The target is the pyruvate/ketoisovalerate oxidoreductase catalytic domain-containing protein from Bacteria.

Target sequence: MAKVTEITVWTRGVVMDKEARDIANAFGQAAKMEGRFVQAFDNYEDLPDRVLVTTRKYVRISDEEIEMKYLYVNERPDVVVVVEPTIIKGINVLRGMPDGGLLLINTNRPIDYMLQFIPNVDQLGAVATVDADGISGIRTVDFSGSEGGVDAAGIGAGIASPILGAMAKVTGMAKKENLAKIISDVAAMERGYQEVKIQKFRKARSVYFWGG

Starting minibinder sequence: MSREEKEIRNSKIFMEKVKKNKDLRKLFKEFKEEDVLYVFVDLLVRWLYDKDELFEELEEEEFEKYADEFVEILVKIKNSKKFNNFLKKYVKKN

Computed backbone of the complex, before any changes:
């Protein structure tokens, strides 16, 4: 019976909803290039009809064909990626995560700071952070005093690229070289790969090997 | 007032300030108004977070001060090449 790894990408807001979709699709596509079976889809019930609506995107990855082709949710996310960190204080994004799972947060805050807001830290095998906003230069201060910018079309041209790099590093479930064939901002992805910070927790029974 | 009610109120206050600003509403000629407003709310939420403020927890009077400040920031950056490239990526053209 095949193990299916469940990756849930959480965000809010219409802009970051697009970035989260790009993350899920690109990561799934890279895993598929490596010979694995993949499903990538949006949460059916997350209908963004308002500003700041919270949304989820799903990736399911297996070394064997996935038997349940019509599932609409990740009930037991092995990996949770948070694109919009402002949701962490108000939502238990770890709900359903098996013991030893991974939380990756897009933030410039230290891991110790973020751990204060996580209600079930005991279930984590690892927590990771990457400052994708800083890498891609989308903070308000970055617009007033910086050259360069986000001037590329295609998958991952925004903050998705550094997050995808971080995901490749900490999950090991897609290679950065295959992501580089899919996304437009390879330099930002490489920075995410190199700059992601991870804190692992000792788990006697963990089947996960987070951290690169 | 609940966090959800404050979120709705603060969103409306800010979006009205953007619509009434003569410099910012010029963006609606090139870009769809609804998309611009949603993007600007997203940016405001992130800017407040960087200041250790939560958009959905600010009371009206304090929020209006931040909203006015952020409108002024948006006016200053609206012609930036980097900012315009960002908008083109997330906002539909008319």
């Amino acid at each position: 019976m095949a193990k299916v790894t469940e990756i849930t990408v959480w965000t809010r807001g219409v802009v970051m909803d697009k970035e989260a979709r790009d993350i899920a699709n690109a990561f799934g596509q890279a895993a598929k290039m490596e010979g694995r079976f993949v499903q990538a889809f949006d949460n059916y019930e997350d209908l963004p009809d308002r500003v700041l609506v919270t949304t989820r995107k799903y990736v399911r990855i297996s070394d064997e064909e996935i038997e349940m082709k019509y599932l609409y949710v990740n009930e037991r996310p092995d990996v949770v990626v948070v694109v919009e960190p402002t949701i962490i204080k108000g939502i238990n994004v770890l709900r359903g995560m098996p013991d030893g799972g991974l939380l990756l947060i897009n933030t410039n805050r230290p891991i110790d700071y973020m751990l204060q807001f996580i209600p079930n830290v005991d279930q984590l095998g690892a927590v990771a952070t990457v400052d994708a906003d800083g890498i891609s230069g989308i903070r308000t201060v970055d617009f007033s005093g910086s050259e360069g910018g986000v001037d590329a079309a295609g998958i991952g041209a925004g903050i998705a690229s550094p997050i995808l790099g971080a995901m490749a590093k900490v999950t090991g479930m897609a290679k950065k070289e295959n992501l580089a064939k899919i996304i437009s901002d390879v330099a930002a992805m490489e920075r995410g790969y190199q700059e992601v910070k991870i804190q692992k927790f000792r788990k006697a029974r963990s089947v996960y090997f987070w951290g690169g | 007032m609940s966090r959800e009610e404050k979120e709705i109120r603060n969103s409306k206050i800010f979006m009205e300030k953007v619509k009434k600003n003569k410099d910012l509403r010029k963006l609606f000629k090139e870009f769809k108004e609804e998309d611009v407003l949603y993007v600007f709310v997203d940016l405001l939420v992130r800017w407040l977070y960087d200041k250790d403020e939560l958009f959905e927890e600010l009371e009206e009077e304090e929020f209006e001060k931040y909203a006015d400040e952020f409108v002024e920031i948006l006016v200053k950056i609206k012609n930036s090449k980097k900012f315009n490239n960002f908008l083109k990526k997330y906002v539909k053209k008319n």

All structures and outcomes here are computed predictions, not laboratory measurements.

## Mutant 1

What does E56Q do in a loop of the binder?

Predicted affinity is lower. E56 forms a salt bridge with target R12, whereas neutral glutamine only grazes target R12 and T86, suggesting that the charge matters.

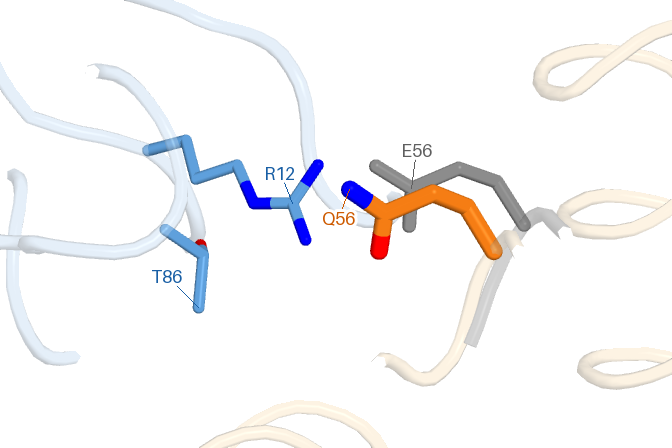
E56Q beside target R12 and T86, with the old side chain gray, the new one orange and target residues blue. These views use one predicted model apiece and draw its polar contacts as dashes; the discussion ignores those that don't recur across predictions.

## Mutant 2

What follows from pairing I8D and S11T in the binder's first helix?

Predicted affinity is about the same. Position 8 has no consistent target contact in either form, and threonine, like serine, only brushes target V51 and L52.

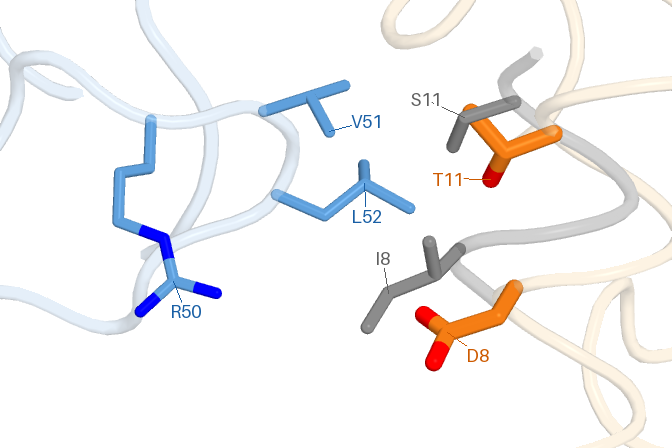
I8D and S11T with target R50, V51 and L52.

## Mutant 3

How does V45Y fare in the binder's third helix?

It gives much lower predicted affinity. V45 rests against target L52 and T86. Tyrosine keeps both, touches target E84 and hydrogen-bonds to R12, but binder I77 loses target F143. The larger ring may disturb the wider fit.

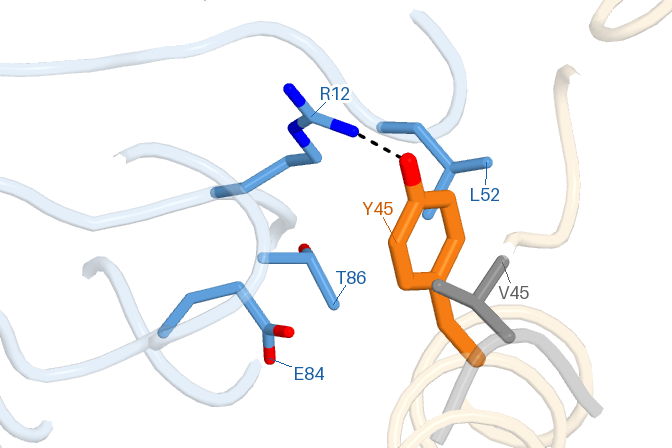
V45Y among target R12, L52, E84 and T86.

## Mutant 4

Does D50E, in the same helix, make a difference?

Predicted affinity hardly moves. Both acids form a salt bridge with target R139, and glutamate's extra packing there brings no evident benefit.

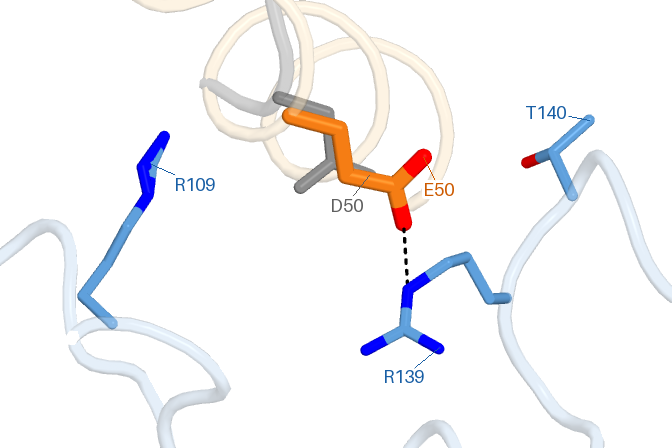
D50E with target R109, R139 and T140.

## Mutant 5

What happens with N85E in the binder's fifth helix?

The mutant roughly matches the parent sequence in predicted affinity. Neither side chain steadily engages the target, although a salt bridge appears elsewhere, between binder E57 and target K89.

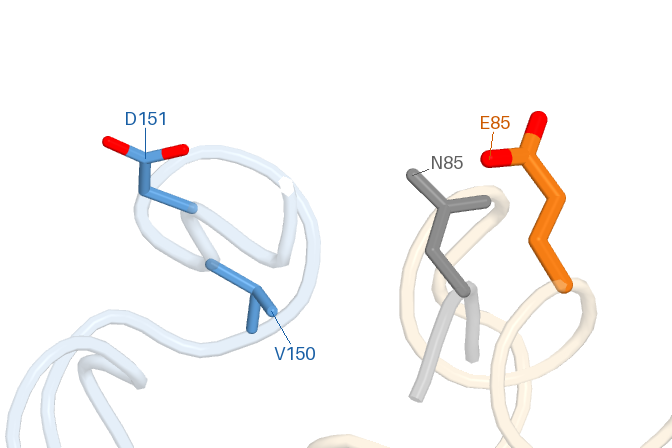
N85E with target V150 and D151.

## Mutant 6

What comes of adding a hydroxyl through F83Y, also in the fifth helix?

Lower predicted affinity results. F83 lies against target F143, while tyrosine holds no lasting contact. The polar hydroxyl probably suits this hydrophobic spot poorly.

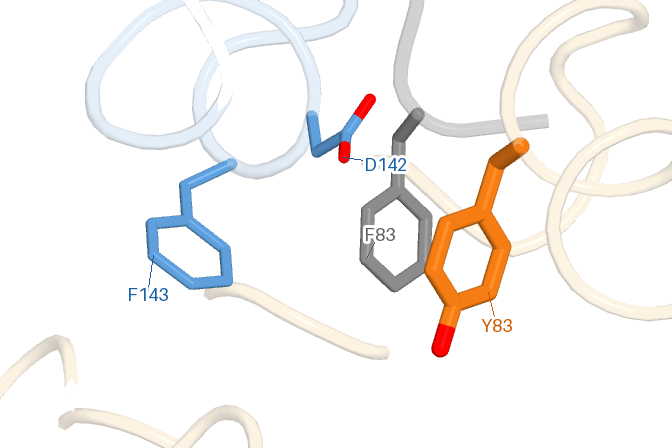
F83Y with target D142 and F143.

## Mutant 7

How does the binder respond to Y90R, farther along that helix?

Its predicted affinity drops. Y90 packs against target V15 and K18 and hydrogen-bonds to E19. Arginine trades these for a hydrogen bond to the backbone of target G156, which apparently cannot replace the ring's contacts.

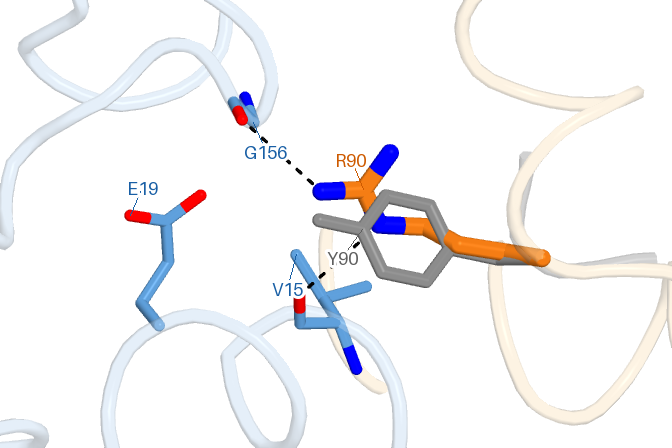
Y90R with target V15, E19 and G156, the old binder overlaid on the new pose.

## Mutant 8

What about the neighboring binder substitution K89Y?

Predicted affinity stays about level. Lysine forms a salt bridge with target E19 and touches V150 and A157. Tyrosine meets target K18, V150 and A152, hydrogen-bonding to K18 and the G154 backbone. The gains and losses plausibly cancel.

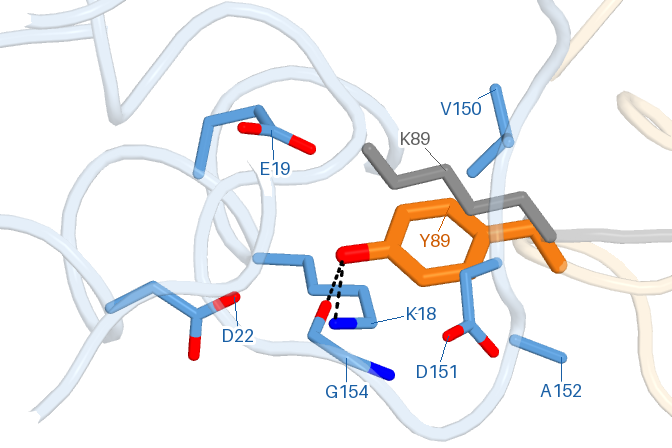
K89Y with target K18, E19, V150, A152 and G154.

## Mutant 9

What is the effect of L54E in the loop after the binder's third helix?

Predicted affinity is higher. Leucine only leans on target K89, while glutamate keeps that contact and adds a salt bridge. Binder E57 also pairs with this lysine, so complementary charge is a likely explanation. L54E enters the parent sequence.

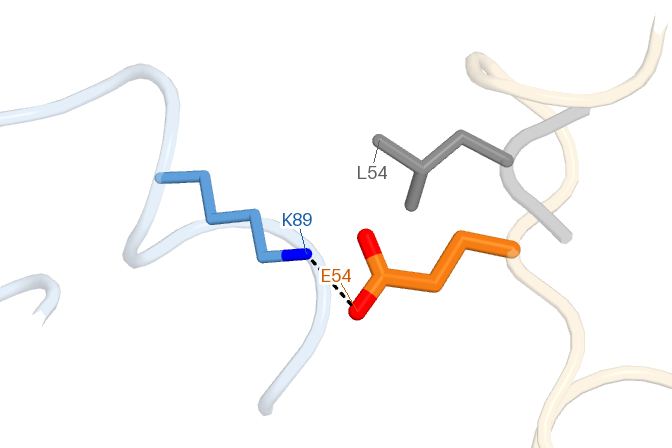
L54E beside target K89.

## Mutant 10

Does S11P in the binder's first helix change the outcome?

There is little change in predicted affinity. Serine skims target V51, and proline skims V51 and L52. Proline often disrupts helices, and binder E7 does lose target L52, but this marginal position seems tolerant.

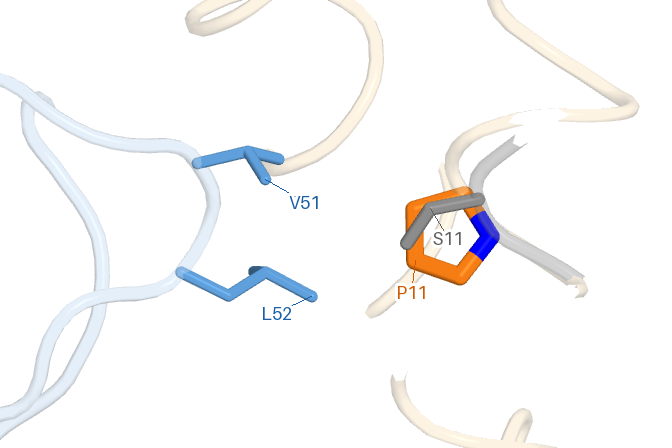
S11P with target V51 and L52.

## Mutant 11

How does the loop substitution E57N compare with the parent sequence?

The two have similar predicted affinity. Asparagine gives up the salt bridge to target K89, perhaps cheaply because binder E54 already pairs with that lysine.

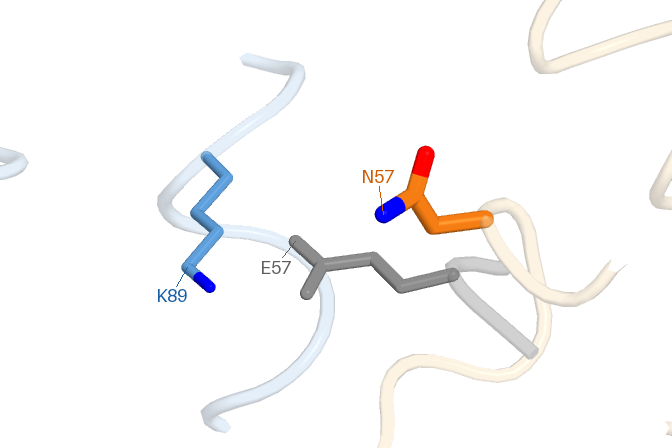
E57N with target K89.

## Mutant 12

What does Y49E do in the binder's third helix?

It lowers predicted affinity. Y49 lies across target P85, T86 and R109 and hydrogen-bonds to T107. Glutamate retains the T86 contact and the bond from its own backbone to R109, but its new salt bridge to R109 seems a poor exchange for the ring.

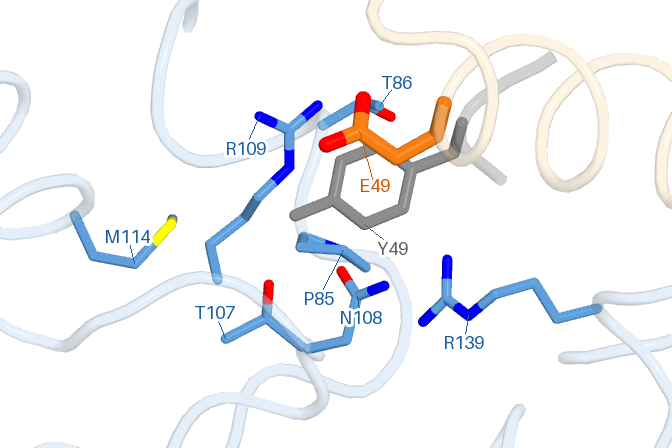
Y49E with target P85, T86, T107 and R109.

## Mutant 13

What happens when Y38K in the third helix accompanies E57D in the loop?

Predicted affinity comes out higher. Y38 contacts target V14, R50 and V51, while lysine keeps V14 and hydrogen-bonds to the backbone of target P48. D57 preserves the salt bridge to target K89. Both substitutions join the parent sequence, though neither can be credited alone.

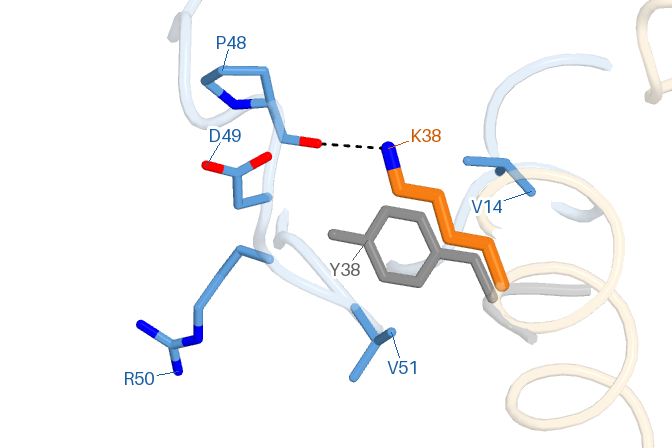
Y38K with target V14, P48, D49, R50 and V51.

## Mutant 14

How do V39F and Y49N fare together in the third helix?

Predicted affinity is far lower. Position 39 still touches target V15. N49 keeps target T86 and its own backbone bond to R109, but loses the P85 and R109 packing and the T107 hydrogen bond. This echoes Y49E, although the bulkier F39 may contribute.

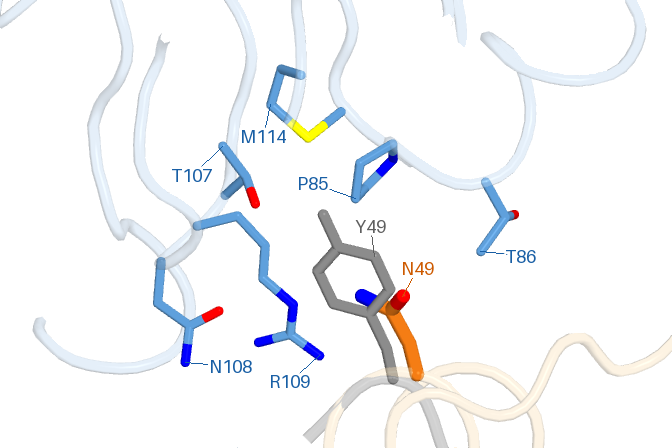
Y49N with target P85, T86, T107 and R109.

## Mutant 15

Does shortening a loop side chain through E56D matter?

Yes, predicted affinity falls. Aspartate still forms the salt bridge with target R12, so charge alone seems insufficient. Binder E54 loses target T86, hinting that glutamate's reach lets the loop sit better.

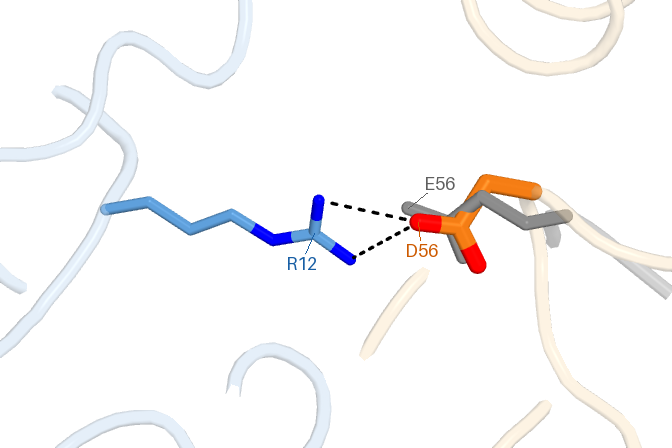
E56D beside target R12.

## Mutant 16

What results from D42Y in the third helix with F55Y in the loop?

The pair has lower predicted affinity. D42 sits against target G13 and V15 and hydrogen-bonds to the V14 and V15 backbone. Y42 touches target V15 and M16 without those bonds, while position 55 keeps target L52. The lost bonds are a plausible cause, but neither substitution is tested alone.

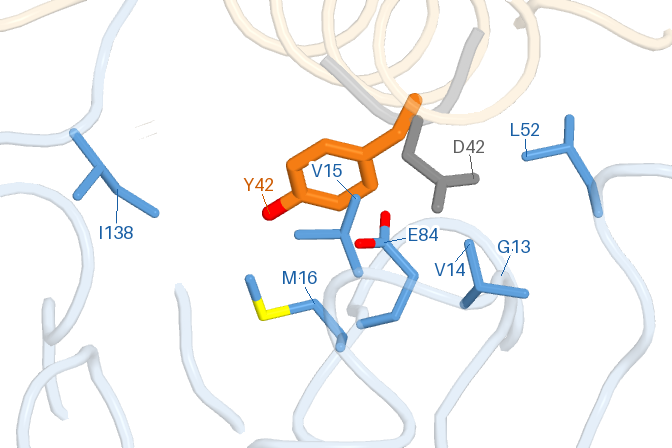
D42Y with target G13, V14, V15 and M16.

## Mutant 17

What does the loop substitution F55L do?

Predicted affinity is higher, and F55L is carried into the parent sequence. Phenylalanine presses against target L52, which leucine scarcely reaches, and binder K38 loses its bond to target P48. These contacts do not explain the gain.

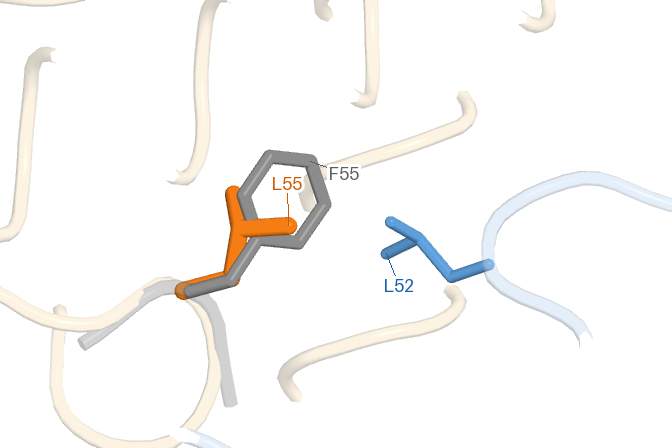
F55L with target L52.

## Mutant 18

What follows from reversing a loop charge with E56R?

The mutant is lower in predicted affinity. The salt bridge gives way to a positive charge near target R12. Arginine touches target T86 and hydrogen-bonds to its backbone, but this apparently cannot offset the lost pairing and likely repulsion.

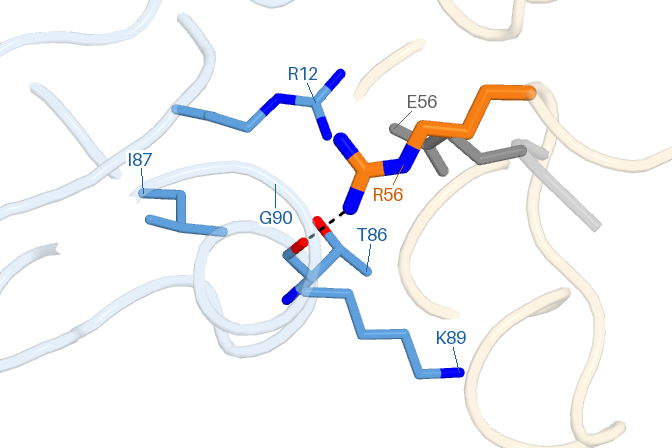
E56R with target R12, T86 and K89.

## What the predictions favor

The best design combines Y38K, L54E, F55L and E57D, and its predicted affinity is far higher than that of the start.

Final sequence: MSREEKEIRNSKIFMEKVKKNKDLRKLFKEFKEEDVLKVFVDLLVRWLYDKDEELEDLEEEEFEKYADEFVEILVKIKNSKKFNNFLKKYVKKN

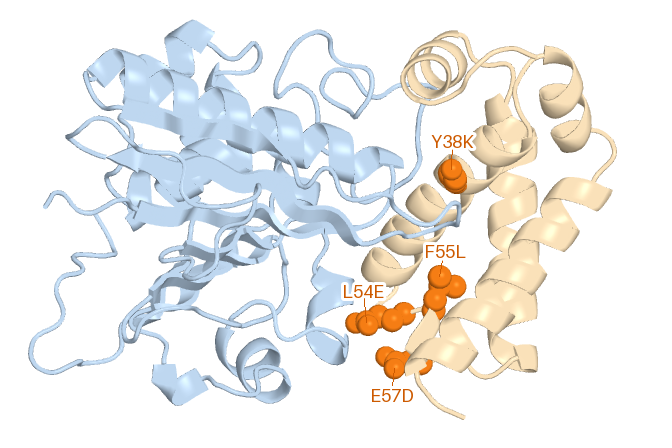
The final complex, with the target pale blue, the binder pale orange and side chains that differ from the start as orange spheres.

The predictions favor a third helix with D42 bonding to the backbone of target V14 and V15, a compact V45 against target L52 and T86, and aromatic Y49 across target P85, T86 and R109. In the fifth helix, they favor nonpolar F83 against target F143 and Y90 against target V15 and K18.

Complementary charges surround these contacts. Glutamate is preferred at binder position 54 for target K89 and at 56 for target R12, while either acid at 50 serves target R139. In the final model, binder K38 pairs with target D49, and binder R46 with target E84 and D133, though neither contribution is isolated. Leucine is favored over phenylalanine at 55, and binder positions 8, 11, 57, 85 and 89 tolerate the substitutions tried.

The predictions argue against a bulky ring at binder position 45, a hydroxyl on the ring at 83, losing tyrosine at 49 or 90, a neutral, shorter or positive side chain at 56 and, less certainly, replacing D42.